Scientist: How does an antibody grip a small surface that mixes exposed backbone, charged side chains and methionines? The target is an HMA domain-containing protein from Pseudobdellovibrionaceae.

Target: MKSVLIALTIFSSAAFAETTTFTVEGMHCSGCKHMISEKVCKNEKLTADIESCNVSITNMKKQTGKVVLVSKKDKKIDLAEAKKSISAAGEEYKVTKEETK

Starting antibody Fv: VH: DVQLQESGPSLVKPSQTLSLTCSVTGDFDVLSFWSWIRKFPGNRLEYMGYVDHEGETLYNPSLKSRISITRDTSKNQYYLDLNSVTTEDTATYYCANLEEFYWGQGTLVTVSA VL: DIVLTQSPATLSVTPGNSVSLSCRASQSIHDLLHWYQQKSHESPRLLIKYASTLESGIPSRFRGRGRGTRFRLSINSVETEDFGMYFCQQDMSPLITFGGGTKLEIK

The two are predicted to dock like this:
């Protein structure tokens, strides 16, 4: 009687993705989302490392919004390039806060 | 997807307040502001204004003394109040999210004695 | 306010021919211009967004171009279903505005 017990150890490695949120001032119009998204979310220096890219307006009167970048698992987004891309969308866009979790 | 539906009276008497409701369903958590637009019988479109998710408003200056746009986030509803209407306010009224180009079906409001 | 001026006000065309509609902005709006078709008793139907991007489900005979202050909508080989009103809209400014419209009608 030959019984080989193969202990199947399933290692679930948690893939880590980072979420970076930029607070952006100068977002005074609905078109501002598009202008920033074109520069950031389609930037070839960034897209290889990005799982998701979301641009939103948080307060129209205060002209504030957010750029939320979620990295691919175990990837790092070039945050300096991301900030440069936001500024390149227009002179009025200024990053005032950056938080990575 | 996001769906918008206008509701309210189809007939309003002159000098009364026109009150409409926009009910929003679907996946709209990322959408920031909600607009009212009207189309007059001559096929002219007029942007009336918006309310954002923090309750801030912008109104067309031509309507500023008469218009109020408000929201109830617990019901996912957005409201238009237009005071002191005349027959010139007869139009088809739309709610919309112009960030992602979602439009309601529109509701015709006639102002008549 | 950003004023959008559409021309011509009315355009008569025989089906099968091509047309071009104009929208001019009172100041530069980059590519933040959108084109709608509206038929009687219907909501506006988005055709072109951001000056030149064809909306999903819109026939390829529709083409948008332009940047800054001058924009055009072209319809190659107009079909009978294309008759109706056409509007441009900008969202460069907080106050969104629409053009006065072009009526496309059968010749």
């Amino acid at each position: 009687m030959k019984s080989v017990l193969i202990a199947l150890t399933i290692f679930s490695s948690a893939a880590f993705a980072e979420t970076t949120t930029f607070t952006v001032e100068g977002m005074h119009c609905s078109g501002c989302k598009h202008m920033i998204s074109e520069k950031v979310c389609k930037n070839e220096k960034l897209t290889a490392d990005i799982e998701s890219c979301n641009v939103s307006i948080t307060n129209m009167k205060k002209q504030t919004g957010k750029v939320v970048l979620v990295s691919k698992k175990d990837k790092k987004i070039d945050l300096a390039e991301a900030k440069k891309s936001i500024s390149a969308a227009g002179e009025e866009y200024k990053v005032t806060k950056e938080e990575t979790k | 997807d996001v769906q918008l539906q206008e509701s309210g009276p189809s007939l309003v008497k002159p000098s009364q307040t026109l009150s409409l409701t926009c009910s929003v369903t679907g996946d709209f958590d990322v959408l920031s502001f909600w607009s009212w637009i009207r189309k007059f019988p001559g096929n002219r479109l007029e942007y009336m204004g918006y309310v954002d998710h923090e309750g801030e408003t912008l109104y067309n200056p031509s309507l500023k003394s008469r218009i109020s746009i408000t929201r109830d986030t617990s019901k996912n509803q957005y409201y238009l109040d237009l005071n002191s209407v005349t027959t010139e306010d007869t139009a088809t009224y739309y709610c919309a999210n112009l960030e992602e180009f979602y439009w309601g079906q529109g509701t015709l409001v006639t102002v008549s004695a | 306010d950003i004023v959008l001026t559409q021309s011509p006000a009315t355009l008569s065309v025989t089906p099968g021919n091509s047309v071009s509609l104009s929208c001019r902005a009172s100041q530069s709006i980059h590519d933040l211009l959108h084109w709608y078709q509206q038929k009687s008793h219907e909501s506006p139907r988005l055709l072109i967004k951001y000056a030149s991007t064809l909306e999903s489900g819109i026939p390829s005979r529709f083409r948008g171009r332009g940047r800054g202050t001058r924009f055009r909508l072209s319809i190659n080989s107009v079909e009978t279903e294309d008759f109706g009103m056409y509007f441009c809209q900008q969202d460069m400014s907080p106050l969104i505005t629409f053009g006065g419209g072009t009526k496309l009608e059968i010749k």

Colleague: It has to match polar groups while covering the greasy ones. Every structure and binding effect here is computed, and none is measured. Numbering runs sequentially along each chain.

Scientist: The first step combines heavy-chain E54→W and E56→S with light-chain D91→H. E54 hydrogen-bonds to target N59, E56 rests against target K61, and D91 pairs backbones with target G31. Is the effect on affinity positive, negative or null?

Colleague: Strongly negative, as predicted. No reliable bound arrangement emerges, so no single change can be blamed.

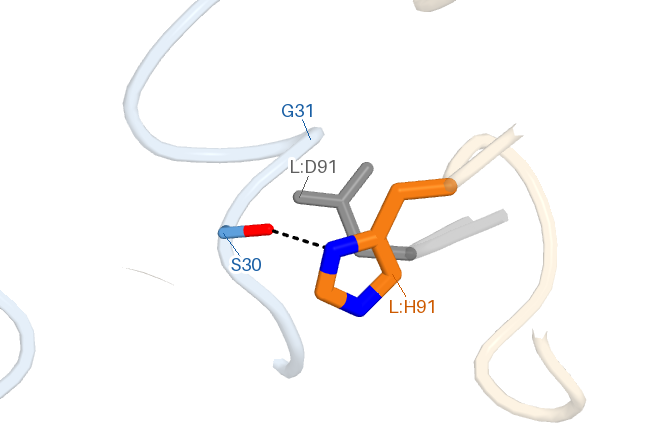
Light-chain D91→H beside target S30 and G31, with the old side chain gray, the new one orange and the target blue. Each close-up shows one of several predicted models, with close polar atoms joined by dashes; only those that persist from model to model count as bonds in the text.

Scientist: Heavy-chain V30 grazes target N54 and S56. Is V30→R tighter, looser or the same?

Colleague: The same, in the prediction. Arginine finds no lasting partner, and heavy-chain D52 loses its bond to the target M60 backbone. The parent stays.

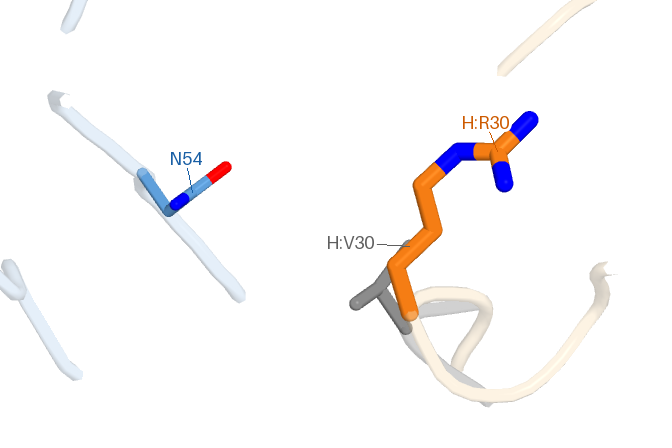
Heavy-chain V30→R near target N54.

Scientist: Light-chain D31 brushes target H34. Which binds more strongly, D31→T or the parent?

Colleague: They are predicted to be equivalent. Threonine makes no steady contact, light-chain L32 slips off target H34, and the heavy-chain D52 bond disappears. Those contacts seem to matter little here.

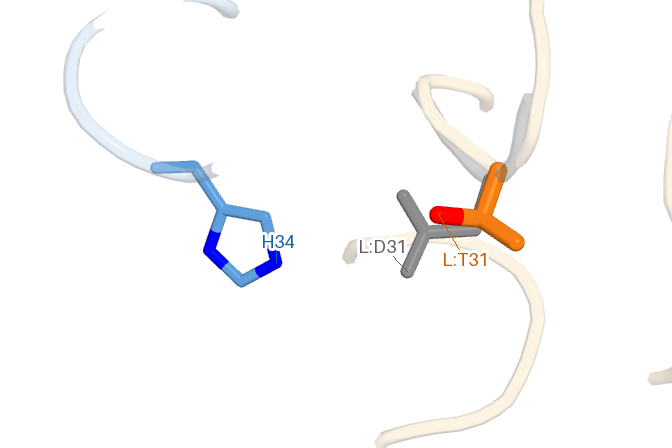
Light-chain D31→T near target H34.

Scientist: Light-chain Y50 lies against target H34. What is the effect of Y50→F?

Colleague: Null, by prediction. Phenylalanine keeps that contact, suggesting the hydroxyl is dispensable.

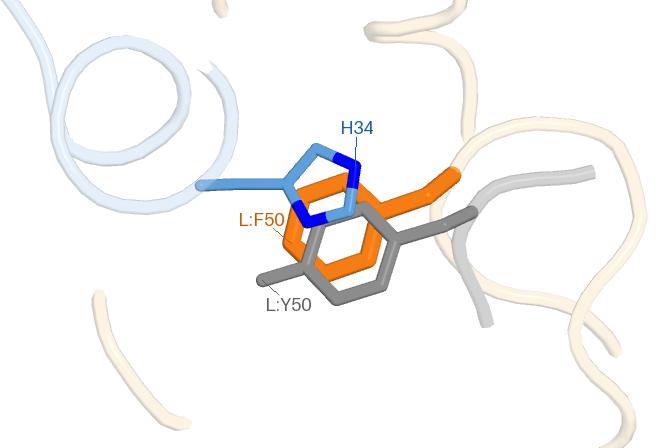
Light-chain Y50→F beside target H34.

Scientist: What is the verdict on light-chain D91→S alone, at the backbone pairing with target G31?

Colleague: The same predicted binding. The pairing survives and serine's backbone also bonds to target S30, while the heavy-chain D52 bond is lost. We keep the parent.

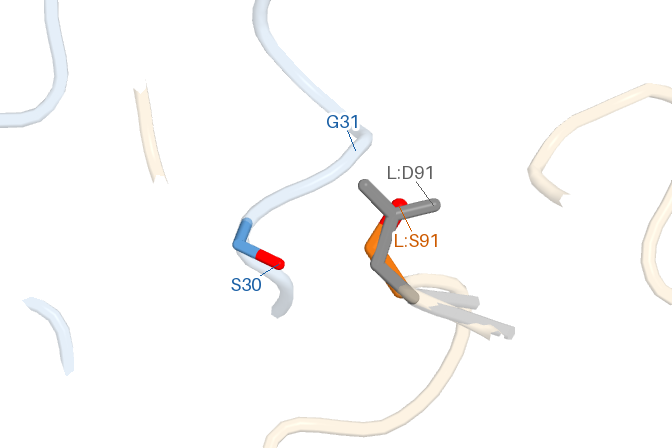
Light-chain D91→S beside target S30 and G31.

Scientist: Next come heavy-chain E56→Q with light-chain D31→T and L32→S. E56 touches target K61, D31 skims target H34, and L32 covers target G31, H34 and M35. How does this rank?

Colleague: The parent is predicted to bind more strongly, and the variant has no dependable placement. Shrinking leucine may remove useful nonpolar cover, but this step cannot separate the causes.

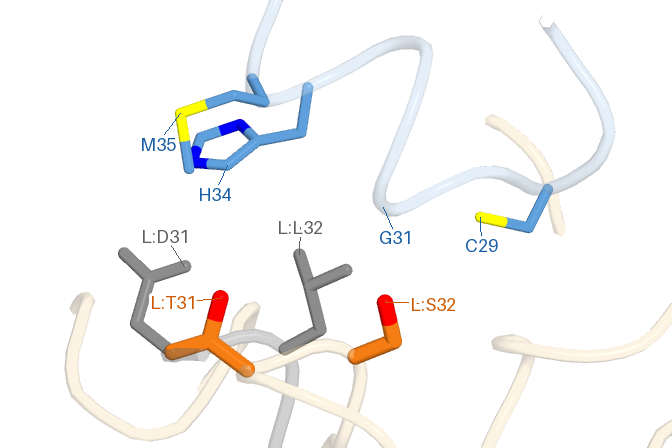
Light-chain L32→S and D31→T near target C29, G31, H34 and M35.

Scientist: Heavy-chain E99 packs against target K33 and forms a salt bridge with it. Does E99→F help or hurt?

Colleague: Neither, computationally. The ring settles on target S30 and M60, perhaps offsetting the lost bridge and the bonds that heavy-chain S32 and D52 made to target backbone.

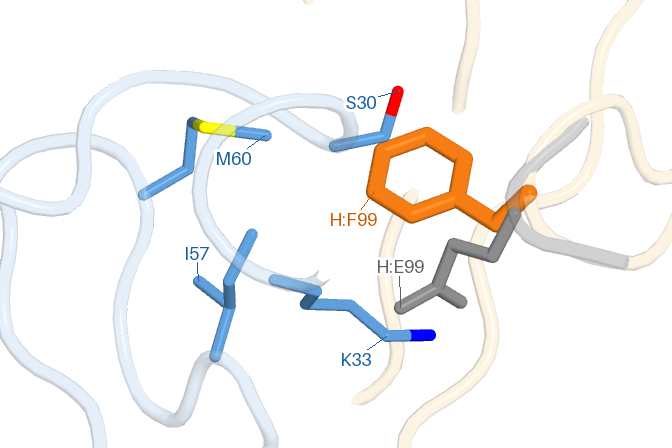
Heavy-chain E99→F among target S30, K33, I57 and M60.

Scientist: Light-chain M92 only just reaches target H28 and C29. Is M92→R tighter or looser?

Colleague: Tighter, the prediction says. Arginine forms a salt bridge with target E92, leans on target M35 and bonds through its backbone to target H28. Its long, positive side chain probably exploits a charge that methionine cannot. This becomes the parent.

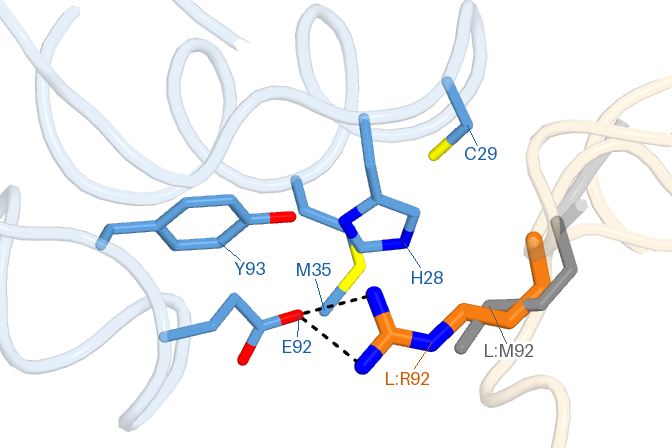
Light-chain M92→R with target H28, C29, M35, E92 and Y93.

Scientist: Heavy-chain L31 has no consistent target contact. How does L31→Y rank against that parent?

Colleague: The variant is predicted to be stronger. Tyrosine lies across target S56 and T58, though light-chain R92 leaves target M35. The broad ring plausibly covers strand surface that leucine misses. We carry it forward.

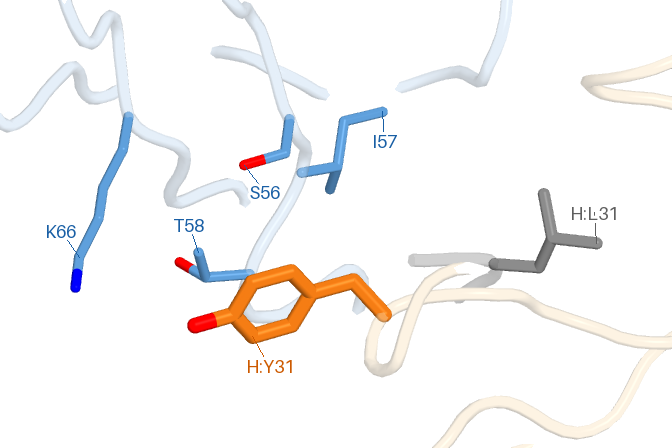
Heavy-chain L31→Y near target S56, I57, T58 and K66, with the old binder overlaid on the new pose.

Scientist: In this parent, light-chain D91 hydrogen-bonds to target S30 besides pairing with target G31. What is the effect of D91→S now?

Colleague: Negative, as modelled. The backbone pairing remains, but the S30 bond goes, and heavy-chain F33 shifts from target S30 to I57. Aspartate now seems to have a job it lacked earlier, so it stays.

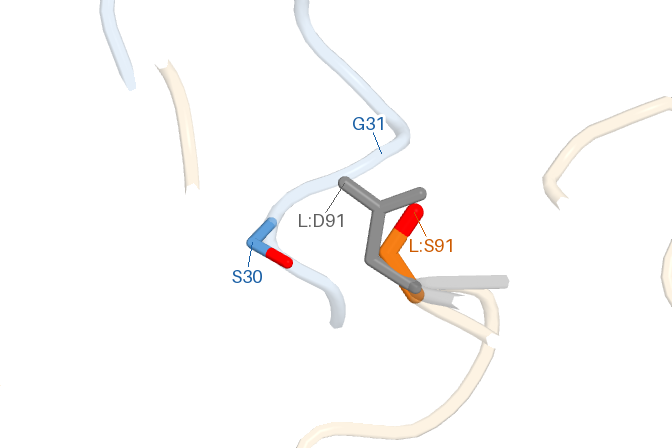
Light-chain D91→S next to target S30 and G31.

Scientist: Heavy-chain F33 rests on target S30. Your verdict on F33→Y?

Colleague: Predicted binding is about the same. Tyrosine hydrogen-bonds to target S30 and reaches M60, while heavy-chain E100 bridges to target K33. The contacts don't explain why nothing is gained, and the parent stands.

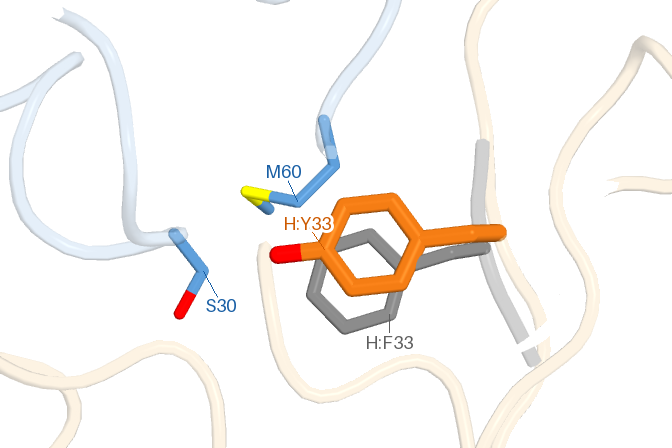
Heavy-chain F33→Y with target S30 and M60.

Scientist: Consider heavy-chain Y31→E and Y50→F with light-chain I96→F. Y31 covers target S56 and T58, Y50 meets target M60, and I96 grazes target S30. Variant or parent?

Colleague: The parent, by a wide predicted margin. Glutamate hardly reaches the strand, and heavy-chain H53 loses its bond to the target T58 backbone. F50 still meets M60, and F96 makes only glancing contact. Losing the ring at heavy-chain 31 is a plausible cause, but it isn't isolated.

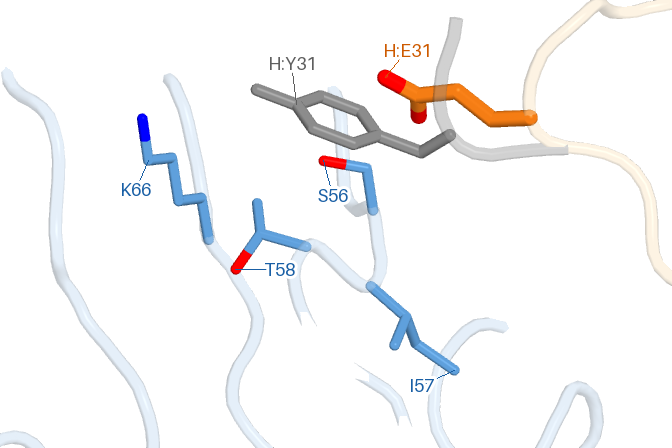
Heavy-chain Y31→E near target S56, I57, T58 and K66.

Scientist: Light-chain D91 still bonds to target S30 and G31. Is D91→L positive, negative or null?

Colleague: Negative, according to the prediction. Leucine packs against both and keeps the backbone pairing, but cannot hydrogen-bond through its side chain. As with serine in this parent, losing the S30 bond is the likely cost.

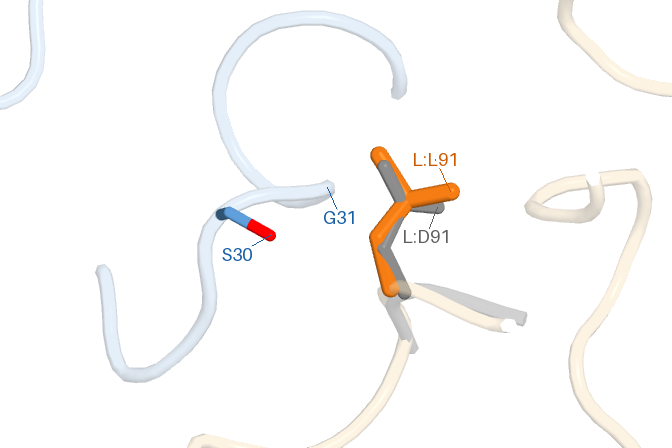
Light-chain D91→L beside target S30 and G31.

Scientist: Heavy-chain L58 makes no lasting contact. Does L58→Y tighten or loosen binding?

Colleague: No difference is predicted. Heavy-chain E100 gains a bridge to target K33, but the tyrosine itself stays clear of the target, presumably too distant to help.

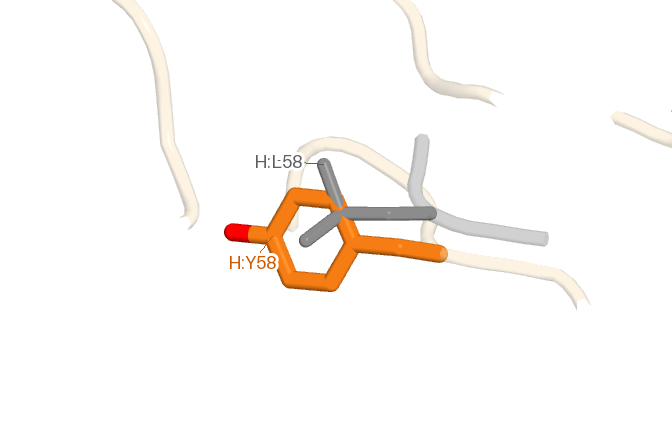
Heavy-chain L58→Y, with no target residue close enough to draw.

Scientist: Now take heavy-chain F33→Y and E99→M with light-chain D91→S. F33 touches target S30, E99 bridges to target K33, and D91 bonds to target S30 and G31. How does this step rank?

Colleague: The variant is predicted to be stronger and becomes the parent. Y33 packs against target I57 and M60 and hydrogen-bonds to their backbones. M99 covers target S30 and I57, and S91 keeps the G31 pairing. Heavy-chain E100 takes over the K33 bridge and T57 bonds to target K61, while heavy-chain H53, E54 and E56 lose polar links. Alone, F33→Y is neutral and D91→S unfavorable in the same parent, so the changes may cooperate, though E99→M is never tried separately.

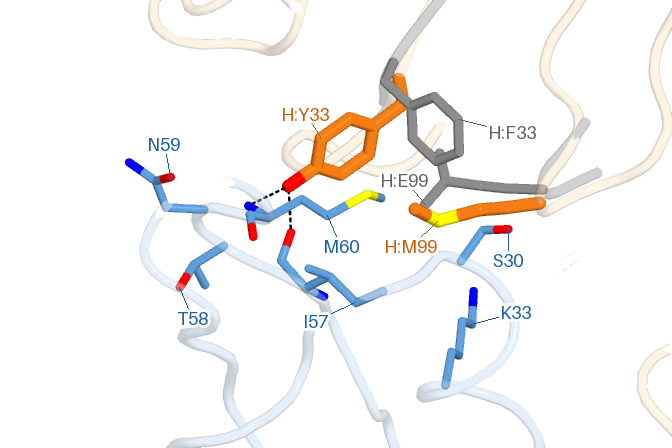
Heavy-chain F33→Y and E99→M among target S30, K33, I57, T58, N59 and M60.

Scientist: Light-chain H30 sits against target M35. What is the verdict on H30→V?

Colleague: Much the same predicted binding. Valine only brushes M35, and light-chain D31 loses a bond to target H34, so neither contact looks decisive. Histidine stays.

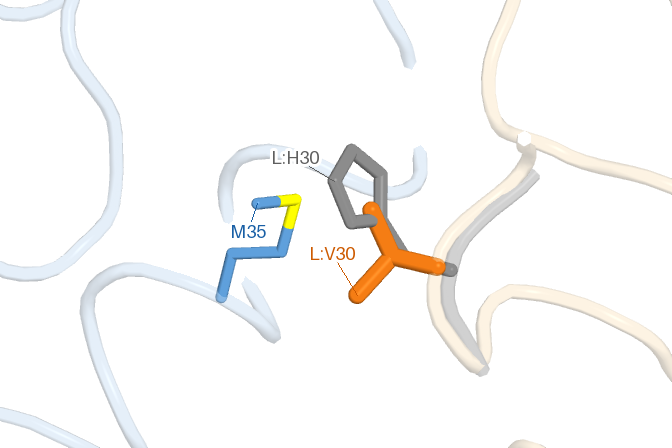
Light-chain H30→V near target M35.

Scientist: Which design comes out best overall?

Colleague: The one carrying heavy-chain L31→Y, F33→Y and E99→M with light-chain D91→S and M92→R. It is predicted to bind far better than the start, with moderate confidence in the interface.

Its sequence is: VH: DVQLQESGPSLVKPSQTLSLTCSVTGDFDVYSYWSWIRKFPGNRLEYMGYVDHEGETLYNPSLKSRISITRDTSKNQYYLDLNSVTTEDTATYYCANLMEFYWGQGTLVTVSA VL: DIVLTQSPATLSVTPGNSVSLSCRASQSIHDLLHWYQQKSHESPRLLIKYASTLESGIPSRFRGRGRGTRFRLSINSVETEDFGMYFCQQSRSPLITFGGGTKLEIK

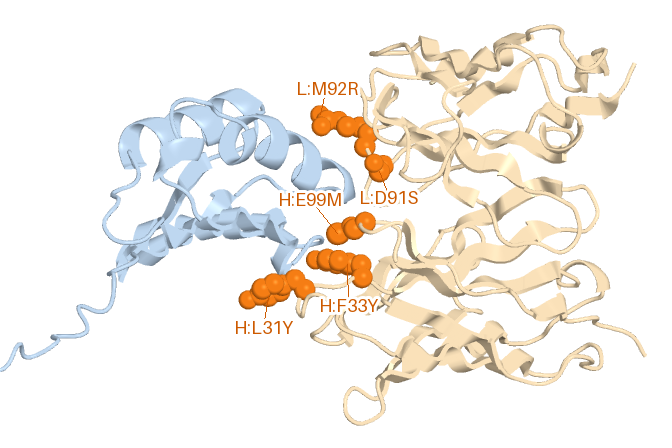
The final complex, with the target pale blue, the binder pale orange and side chains that differ from the start as orange spheres.

Scientist: So what does this target want from a binder?

Colleague: The predictions most clearly favor a long, positive side chain at light-chain 92, facing target E92, and tyrosine at heavy-chain 31, over target S56 and T58. They also favor, as a set, tyrosine at heavy-chain 33 for the target I57 and M60 backbone, methionine at heavy-chain 99 and serine at light-chain 91, with heavy-chain E100 meeting target K33. Light-chain L32 and a ring at light-chain 50 cover the target helix around H34.

They argue against removing light-chain D91 alone while it bonds to target S30, and against combinations that put small or acidic residues in place of light-chain L32 or heavy-chain Y31. Larger side chains that find no partner, as at heavy-chain 30 and 58, bring no predicted gain.